Fitting a nanobody to a Bacillaceae thioredoxin

How do you bind a surface where aromatic rings sit among acids, bases and exposed loop backbone? The rings invite nonpolar cover, but any polar group buried alongside them needs a partner to replace water. That is the problem this thioredoxin from Bacillaceae poses to our nanobody. Every structure and effect here comes from computation, with nothing measured.

The target: MADLNTWFEKGMTRYAYINAMNTHKENLLSIYNAFVLPDPMKDALQGMQKSRLRAIVITEDWCGDAMLNLPVFMRMADEALIDVRFIQRDKNSELMDRYLTNKAKSIPIIIFIDEKGKEIVKWGPRAPKLQQLVEERKKKLPAKDDPRYEKAFKLFADKISTLFTTDHALWEEVSLDIIKKLLTKVNVNSL

The starting nanobody: QVQLQESGGGLVQPGGSLRLSCAASGFVLSEYYMRWYRQAPGEEREFVAFIYIFNGTTNYADSVKGRFTISRDNGKNTLYLQMNSLKPEDTAVYFCVALDDDEGASWGQGTQVTVSS

Modelled complex:
């Protein structure tokens, strides 16, 4: 079993990952450029800099959750000076199989590690409030054998994509859920 | 469970057209992201075309833009790749792939396209 340092070194840098994207690249960059961290969160993230955190992200460019979660996380990583590497799920099943969510290969997954490659905490694939939002809208779909299902599903999927790319409150919620998870294991001086 | 079967490949002259099909069973195709990849001998797989789960938005590799069109027919649970103005450099095995946020990728077996005079 390869240790997390080996996986970190195998991963793509942010630059390499973004350059290799075929899908969602423009939306990911748009969210990254527009997202503004709340001031109390900036203070907490800056307080984490001394921990010299690193992260491994299991992801794929076509994943809608990754399109939202990763640029929000990248802003947080900038503030906390977290060194981040990206691993494609479908080319790296050995790592993905160690980070299942309810037995599923759900992405994205963010694995926070220390300088020695020890896992501190993991996050993903989705913040609970976003999960609730998606489930509430999905409940409104007709049965799969209904003639209206295909059109209704397309409208549902389009609405979710629009919310993910435009709703700043959802971006903030993702960041709040990520930092809440980090704070269970990472101490900060100014908190 | 998820099964994909490509068809429609063959030998075609430069400038010709082919339509590839990818029949899906064991799942509802419109609930998945779908891609076409291709692989020439001795090369790595190359992205060709993508159709997005949400609004059906498509995107293409630069090398095929304007010549190839990805589409799906949900009534037949089938993905298509319409390939026009074919060139010798389009020669490859073409694969369809079903992609999901919670499952590993599901690949078809591939269909050979050969563009030669």
């Amino acid at each position: 079993m390869a240790d997390l340092n080996t996986w970190f070194e195998k991963g793509m840098t942010r630059y390499a990952y973004i350059n290799a994207m075929n899908t969602h690249k423009e939306n990911l960059l748009s969210i990254y450029n527009a997202f503004v961290l709340p001031d109390p969160m900036k203070d907490a993230l800056q307080g984490m800099q001394k921990s010299r955190l690193r992260a491994i992200v299991i992801t794929e460019d076509w994943c809608g959750d990754a399109m939202l979660n990763l640029p929000v996380f990248m802003r947080m990583a900038d503030e906390a000076l977290i060194d981040v590497r990206f691993i494609q799920r479908d080319k790296n099943s050995e790592l993905m199989d160690r980070y299942l969510t309810n037995k599923a290969k759900s992405i994205p997954i963010i694995i926070f590690i220390d300088e020695k490659g020890k896992e501190i905490v993991k996050w993903g694939p989705r913040a609970p409030k976003l999960q609730q939002l998606v489930e509430e809208r999905k409940k409104k779909l007709p049965a799969k054998d209904d003639p209206r299902y295909e059109k209704a599903f397309k409208l549902f999927a389009d609405k979710i994509s629009t919310l993910f790319t435009t709703d700043h409150a959802l971006w903030e919620e993702v960041s709040l859920d990520i930092i809440k998870k980090l704070l269970t294991k990472v101490n900060v001086n100014s908190l | 469970q998820v099964q994909l079967q490509e068809s429609g490949g063959g030998l075609v002259q430069p400038g010709g057209s082919l339509r590839l099909s990818c029949a899906a069973s064991g799942f509802v195709l419109s609930e998945y992201y779908m891609r076409w990849y291709r692989q020439a001998p001795g090369e790595e797989r190359e992205f060709v075309a993508f159709i997005y789960i949400f609004n059906g938005t498509t995107n293409y590799a630069d090398s095929v833009k304007g010549r190839f069109t990805i589409s799906r027919d949900n009534g037949k649970n089938t993905l298509y790749l319409q390939m026009n103005s074919l060139k010798p450099e389009d020669t490859a095995v073409y694969f369809c792939v079903a992609l999901d946020d919670d499952e590993g990728a599901s690949w078809g077996q591939g269909t050979q396209v050969t563009v030669s005079s």

Numbering runs sequentially along each chain, without an antibody scheme. Each step mutates the baseline, the best nanobody so far.

We begin with G56V/D101S/D102H, and the predicted complex is about equally stable, so the baseline stays. In CDR3, positions 101 and 102 keep their hydrogen bonds to target Arg89, Lys105, Ser106 and Ile107, mostly through backbone. Serine removes a like charge near target Asp65, but binder Asn59 loses its bond to target Thr23. Position 56 makes no steady contact either way.

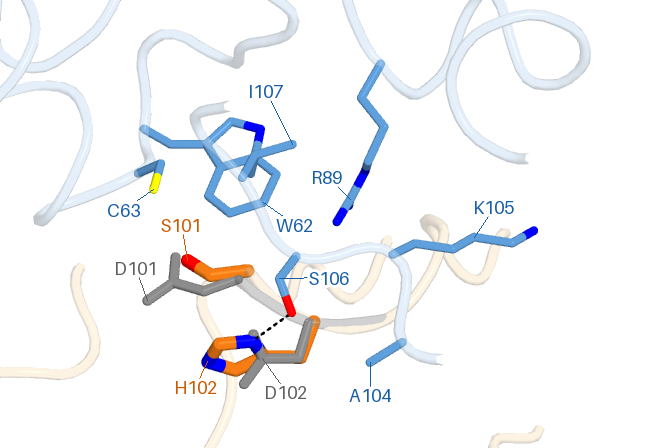
D101S and D102H, old side chains gray and new orange, with target Arg89, Lys105, Ser106 and Ile107 in blue. Only one of the repeated predictions is pictured each time, with dashes for its possible hydrogen bonds; the text goes by what most predictions agree on, which may be fewer bonds.

Carrying D101S alone, the nanobody is predicted to bind far more weakly, with no reliable placement on the target. Relieving repulsion from target Asp65 sounds helpful, so the contacts don't explain this. The accompanying mutations apparently mattered a moment ago.

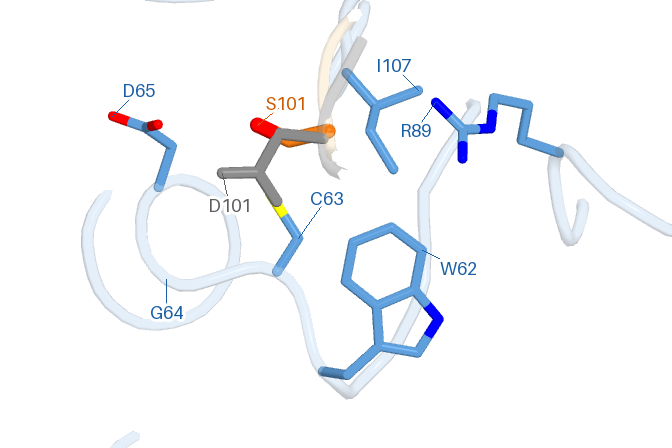
D101S with target Asp65, Arg89 and Ile107.

The D100N mutation severely compromises predicted affinity. Asp100 in CDR3 bonds to target Arg89 through its backbone, which asparagine shares, yet no convincing complex forms. That contact alone cannot account for the loss.

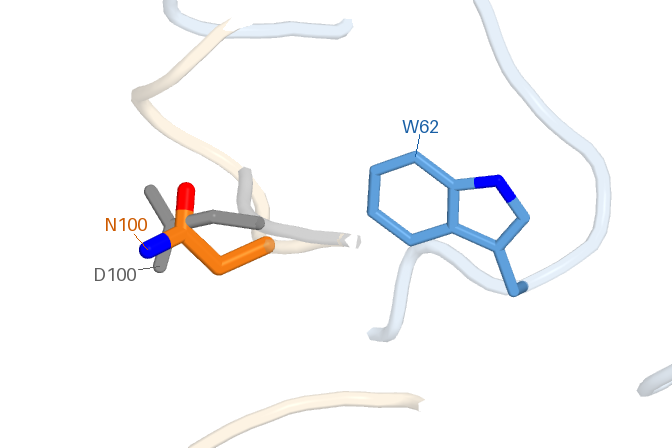
D100N beside target Trp62.

Following E31L, the modelled complex is far less stable, and its geometry uncertain. Glu31 in CDR1 forms a salt bridge with target Lys144, bonds to Tyr149 and rests against Phe153. Leucine could cover the ring but supplies neither polar interaction, a likely cause.

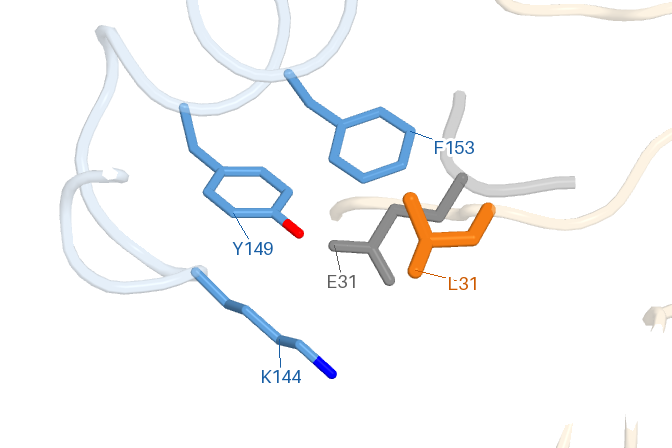
E31L with target Lys144, Tyr149 and Phe153.

With F54H, we expect a much weaker binder. Phe54 in CDR2 lies against target Ala157 and Ser161, while the variant finds no settled position. The smaller, more polar histidine may cover that patch poorly.

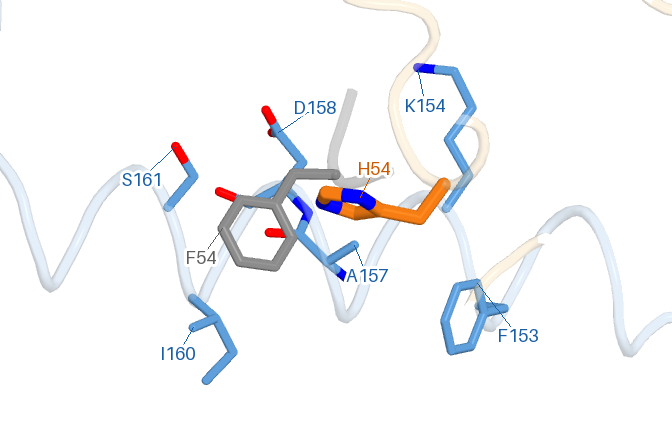
F54H laid onto the earlier pose, with target Ala157 and Ser161.

The S30T mutation sharply lowers computed affinity, leaving the docking unresolved. Ser30 in CDR1 only grazes target Glu150 and Phe153. Threonine's extra methyl might disturb the loop, but such light contacts offer little explanation.

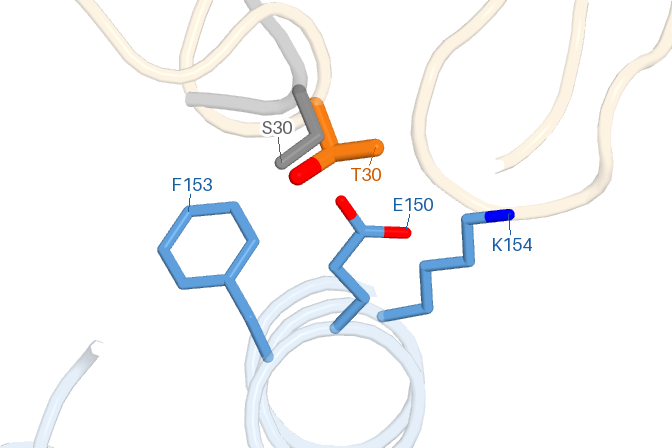
S30T with target Glu150 and Phe153.

After F54Y/D102H/E103V, the predicted complex is much less stable and has no clear arrangement. The original residues meet target Ala157 and Ser161 from CDR2, and Lys105, Ser106 and Arg89 from CDR3. With both loops changed, we cannot single out a culprit.

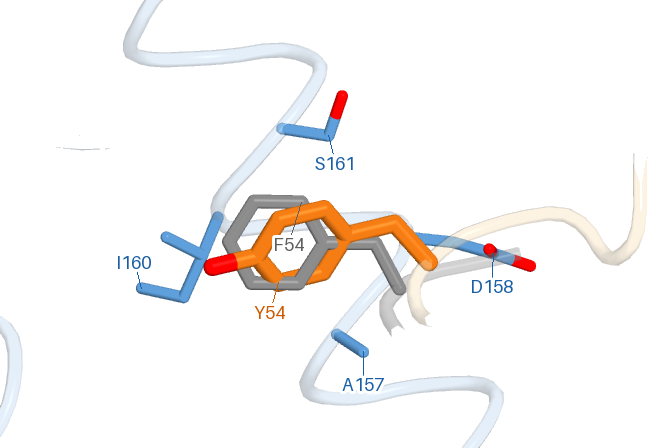
F54Y with target Ala157, Asp158 and Ser161.

Carrying D100E, the nanobody is predicted to be a far weaker binder, without a dependable fit. Glutamate keeps the charge and adds a methylene where the backbone had bonded to target Arg89. Negative charge alone seems insufficient here.

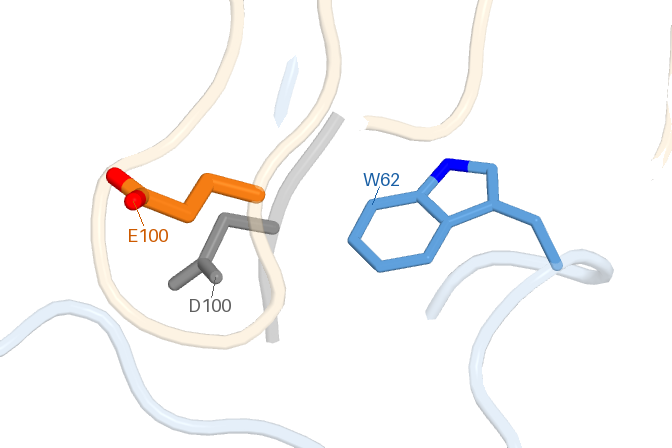
D100E beside target Trp62.

The E31V/N55W/L99M mutations badly compromise modelled affinity, and the interface becomes uncertain. Valine cannot keep the salt bridge to target Lys144, tryptophan adds bulk where CDR2 backbone bonds to target Lys154, and methionine replaces a leucine lying against target Trp62. The first echoes E31L, though any could contribute.

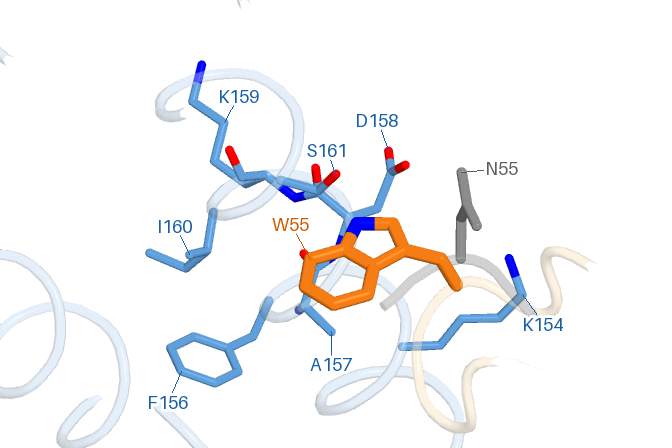
N55W laid onto the earlier pose, with target Lys154, Ala157 and Asp158.

Following D100W, the computed complex is far less stable, too poorly defined to trace the backbone bond to target Arg89. Perhaps the large indole disrupts the shape of CDR3. Our baseline is still the starting sequence.

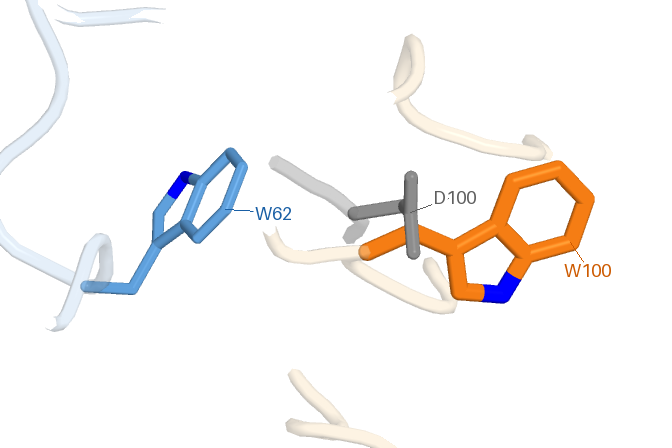
D100W beside target Trp62.

Carrying G56V/D100N/E103V, the nanobody is predicted to bind more strongly, and becomes the baseline. Where glycine made no steady contact, Val56 in CDR2 now leans on target Lys154, plausibly using the lysine's hydrocarbon stem. Asn100 and Val103 shed negative charge while keeping their backbone bonds to target Arg89. Remember that D100N alone was very costly, so the credit belongs to the combination.

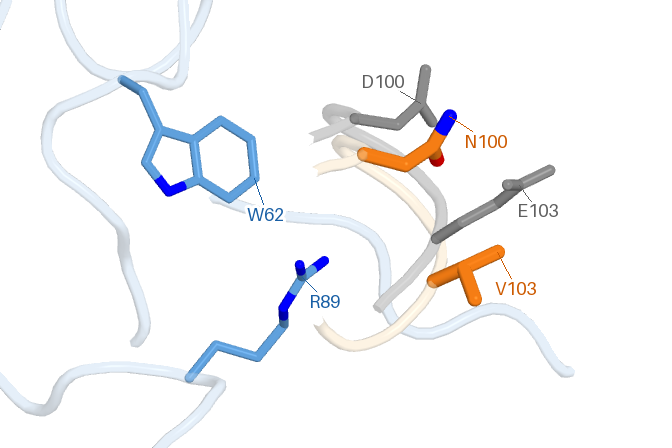
D100N and E103V with target Trp62 and Arg89.

The N59D/D101H/V103F mutations greatly reduce predicted affinity, leaving no trustworthy placement. Asn59 in CDR2 bonds to target Thr23 and the backbone of Asn22, and aspartate lacks its amide donor. Meanwhile, rings arrive where CDR3 bonds to target Arg89 and Ile107. Lost bonding or crowding could be responsible.

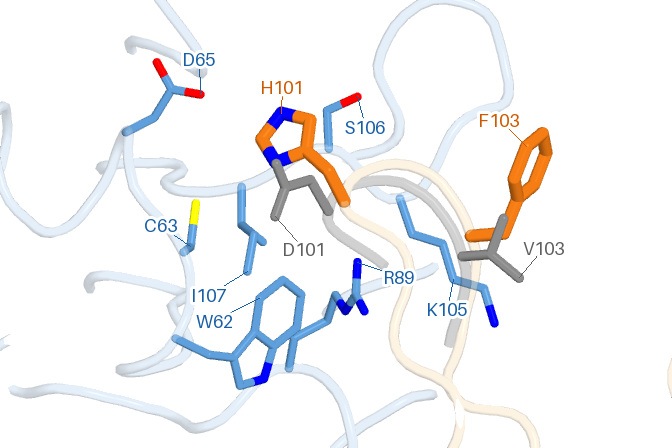
D101H and V103F with target Asp65, Arg89 and Ile107.

Following Y33E/N100V/A105S, the modelled complex is much less stable and loses its defined geometry. Tyr33 in CDR1 lies against target Trp62, and a carboxylate is probably a poor substitute. But the other mutations alter residues bonded to target Arg89 and Asp90, so the cause remains open.

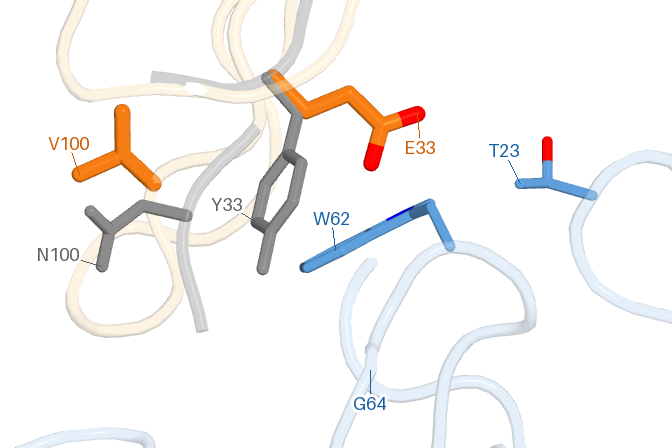
Y33E and N100V laid onto the earlier pose, with target Thr23 and Trp62.

With G104A, we expect a stronger binder, and this mutation joins the baseline. Glycine and alanine alike only brush target Arg89, Asp90 and Lys105, so no new contact explains the gain. Alanine may restrict CDR3 to a shape that suits its backbone bonds.

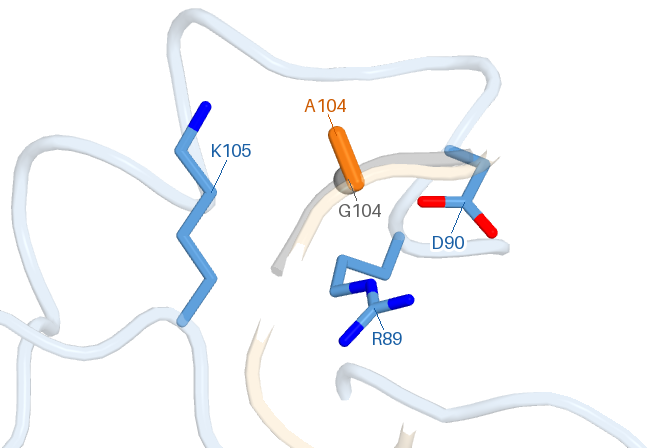
G104A with target Arg89, Asp90 and Lys105.

The D101S mutation, tried on this baseline, spares predicted affinity but is not kept. The backbone bonds to target Arg89 and Ile107 persist, and removing the charge near Asp65 brings no clear benefit. The mutations acquired since the start apparently make this change tolerable.

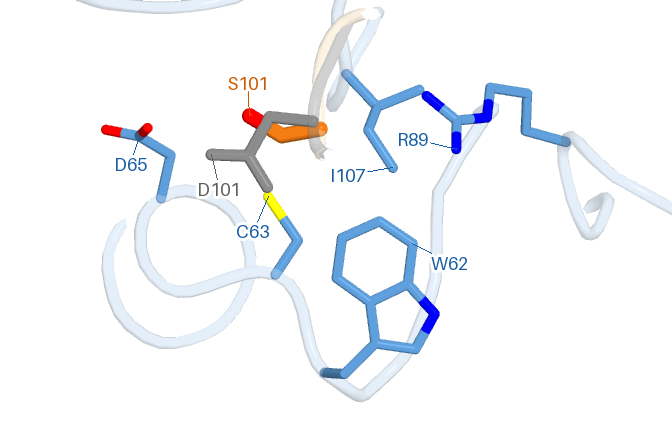
D101S with target Asp65, Arg89 and Ile107.

Following F54Y, the computed complex is about equally stable, and the baseline stands. Binder Phe54 has by now shifted to target Tyr149, Glu150 and Phe153, and tyrosine keeps those partners. Binder Val56 gains contact with target Ala157, without evident reward.

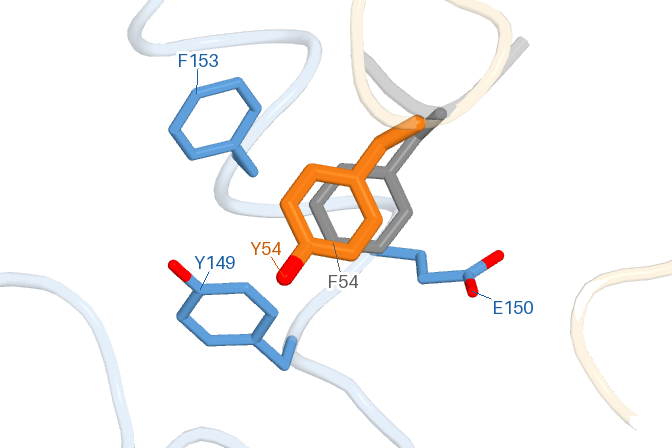
F54Y with target Tyr149, Glu150 and Phe153.

Carrying F50K/Y52S/D101L, the nanobody is expected to bind far more weakly, and cannot be placed reliably. CDR2 loses Phe50, which covers target Thr23 and Trp62, and Tyr52, which meets target Ala157. Losing those rings is a plausible cause, though leucine near target Asp65 may contribute.

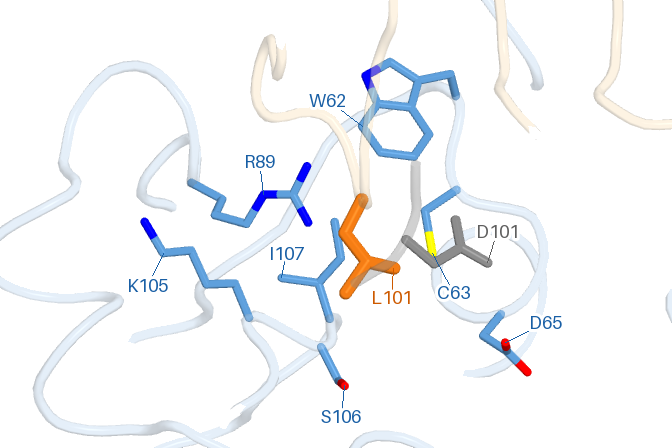
D101L laid onto the earlier pose, with target Asp65, Arg89 and Ile107.

The R35L mutation severely compromises predicted affinity, and no clear binding mode remains. Arg35 in CDR1 forms a salt bridge with target Asp61, bonds to Thr23 and rests against Trp62. Leucine lacks the reach, charge and donors that this spot seems to need.

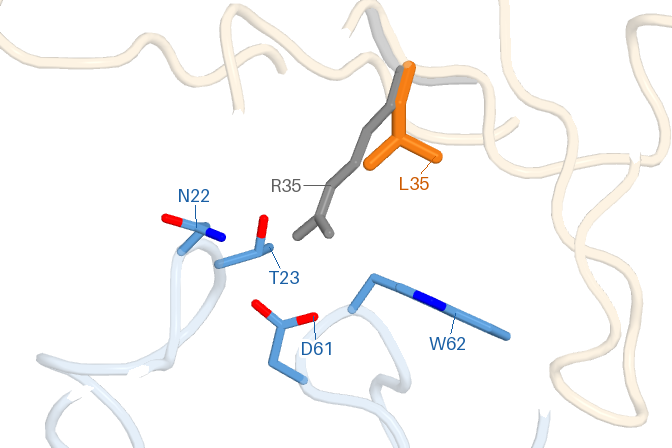
R35L laid onto the earlier pose, with target Thr23, Asp61 and Trp62.

The best design, then, carries G56V/D100N/E103V/G104A. It is predicted to bind far better than the start, with a confidently modelled interface.

Its sequence: QVQLQESGGGLVQPGGSLRLSCAASGFVLSEYYMRWYRQAPGEEREFVAFIYIFNVTTNYADSVKGRFTISRDNGKNTLYLQMNSLKPEDTAVYFCVALNDDVAASWGQGTQVTVSS

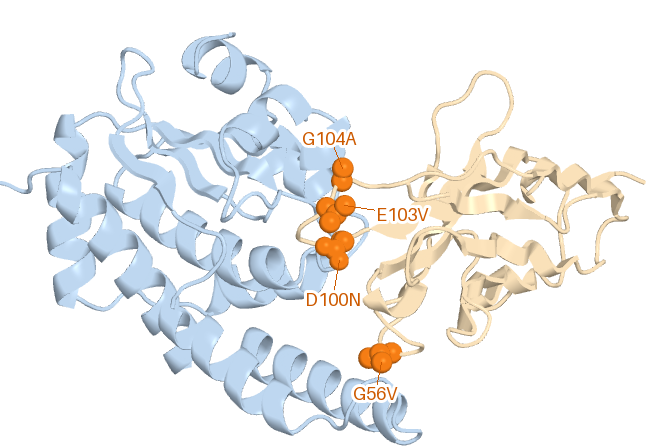
The whole final complex, target pale blue and binder pale orange, with side chains changed from the start as orange spheres.

So what does this target want? The predictions favor complementary charges on the binder: Glu31 for target Lys144 and Arg35 for target Asp61. They favor aromatic and nonpolar cover for target Trp62 from binder Tyr33, Phe50 and Leu99, and an amide at 59 for target Asn22 and Thr23, although those positions were only changed in combinations. Along the target helix bearing Phe153, they favor phenylalanine or tyrosine at binder position 54, with Val56 alongside.

CDR3 holds target Arg89, Asp90, Lys105 and Ile107 largely through backbone, so its shape probably matters most. There the predictions favor alanine at 104, and Asn100 with Val103 in the company of Val56. They argue against trading either salt bridge for a hydrocarbon and, at least in the starting design, against histidine at 54, threonine at 30, and glutamate or tryptophan at 100. And avoid assuming that a mutation's effect carries over from one background to another.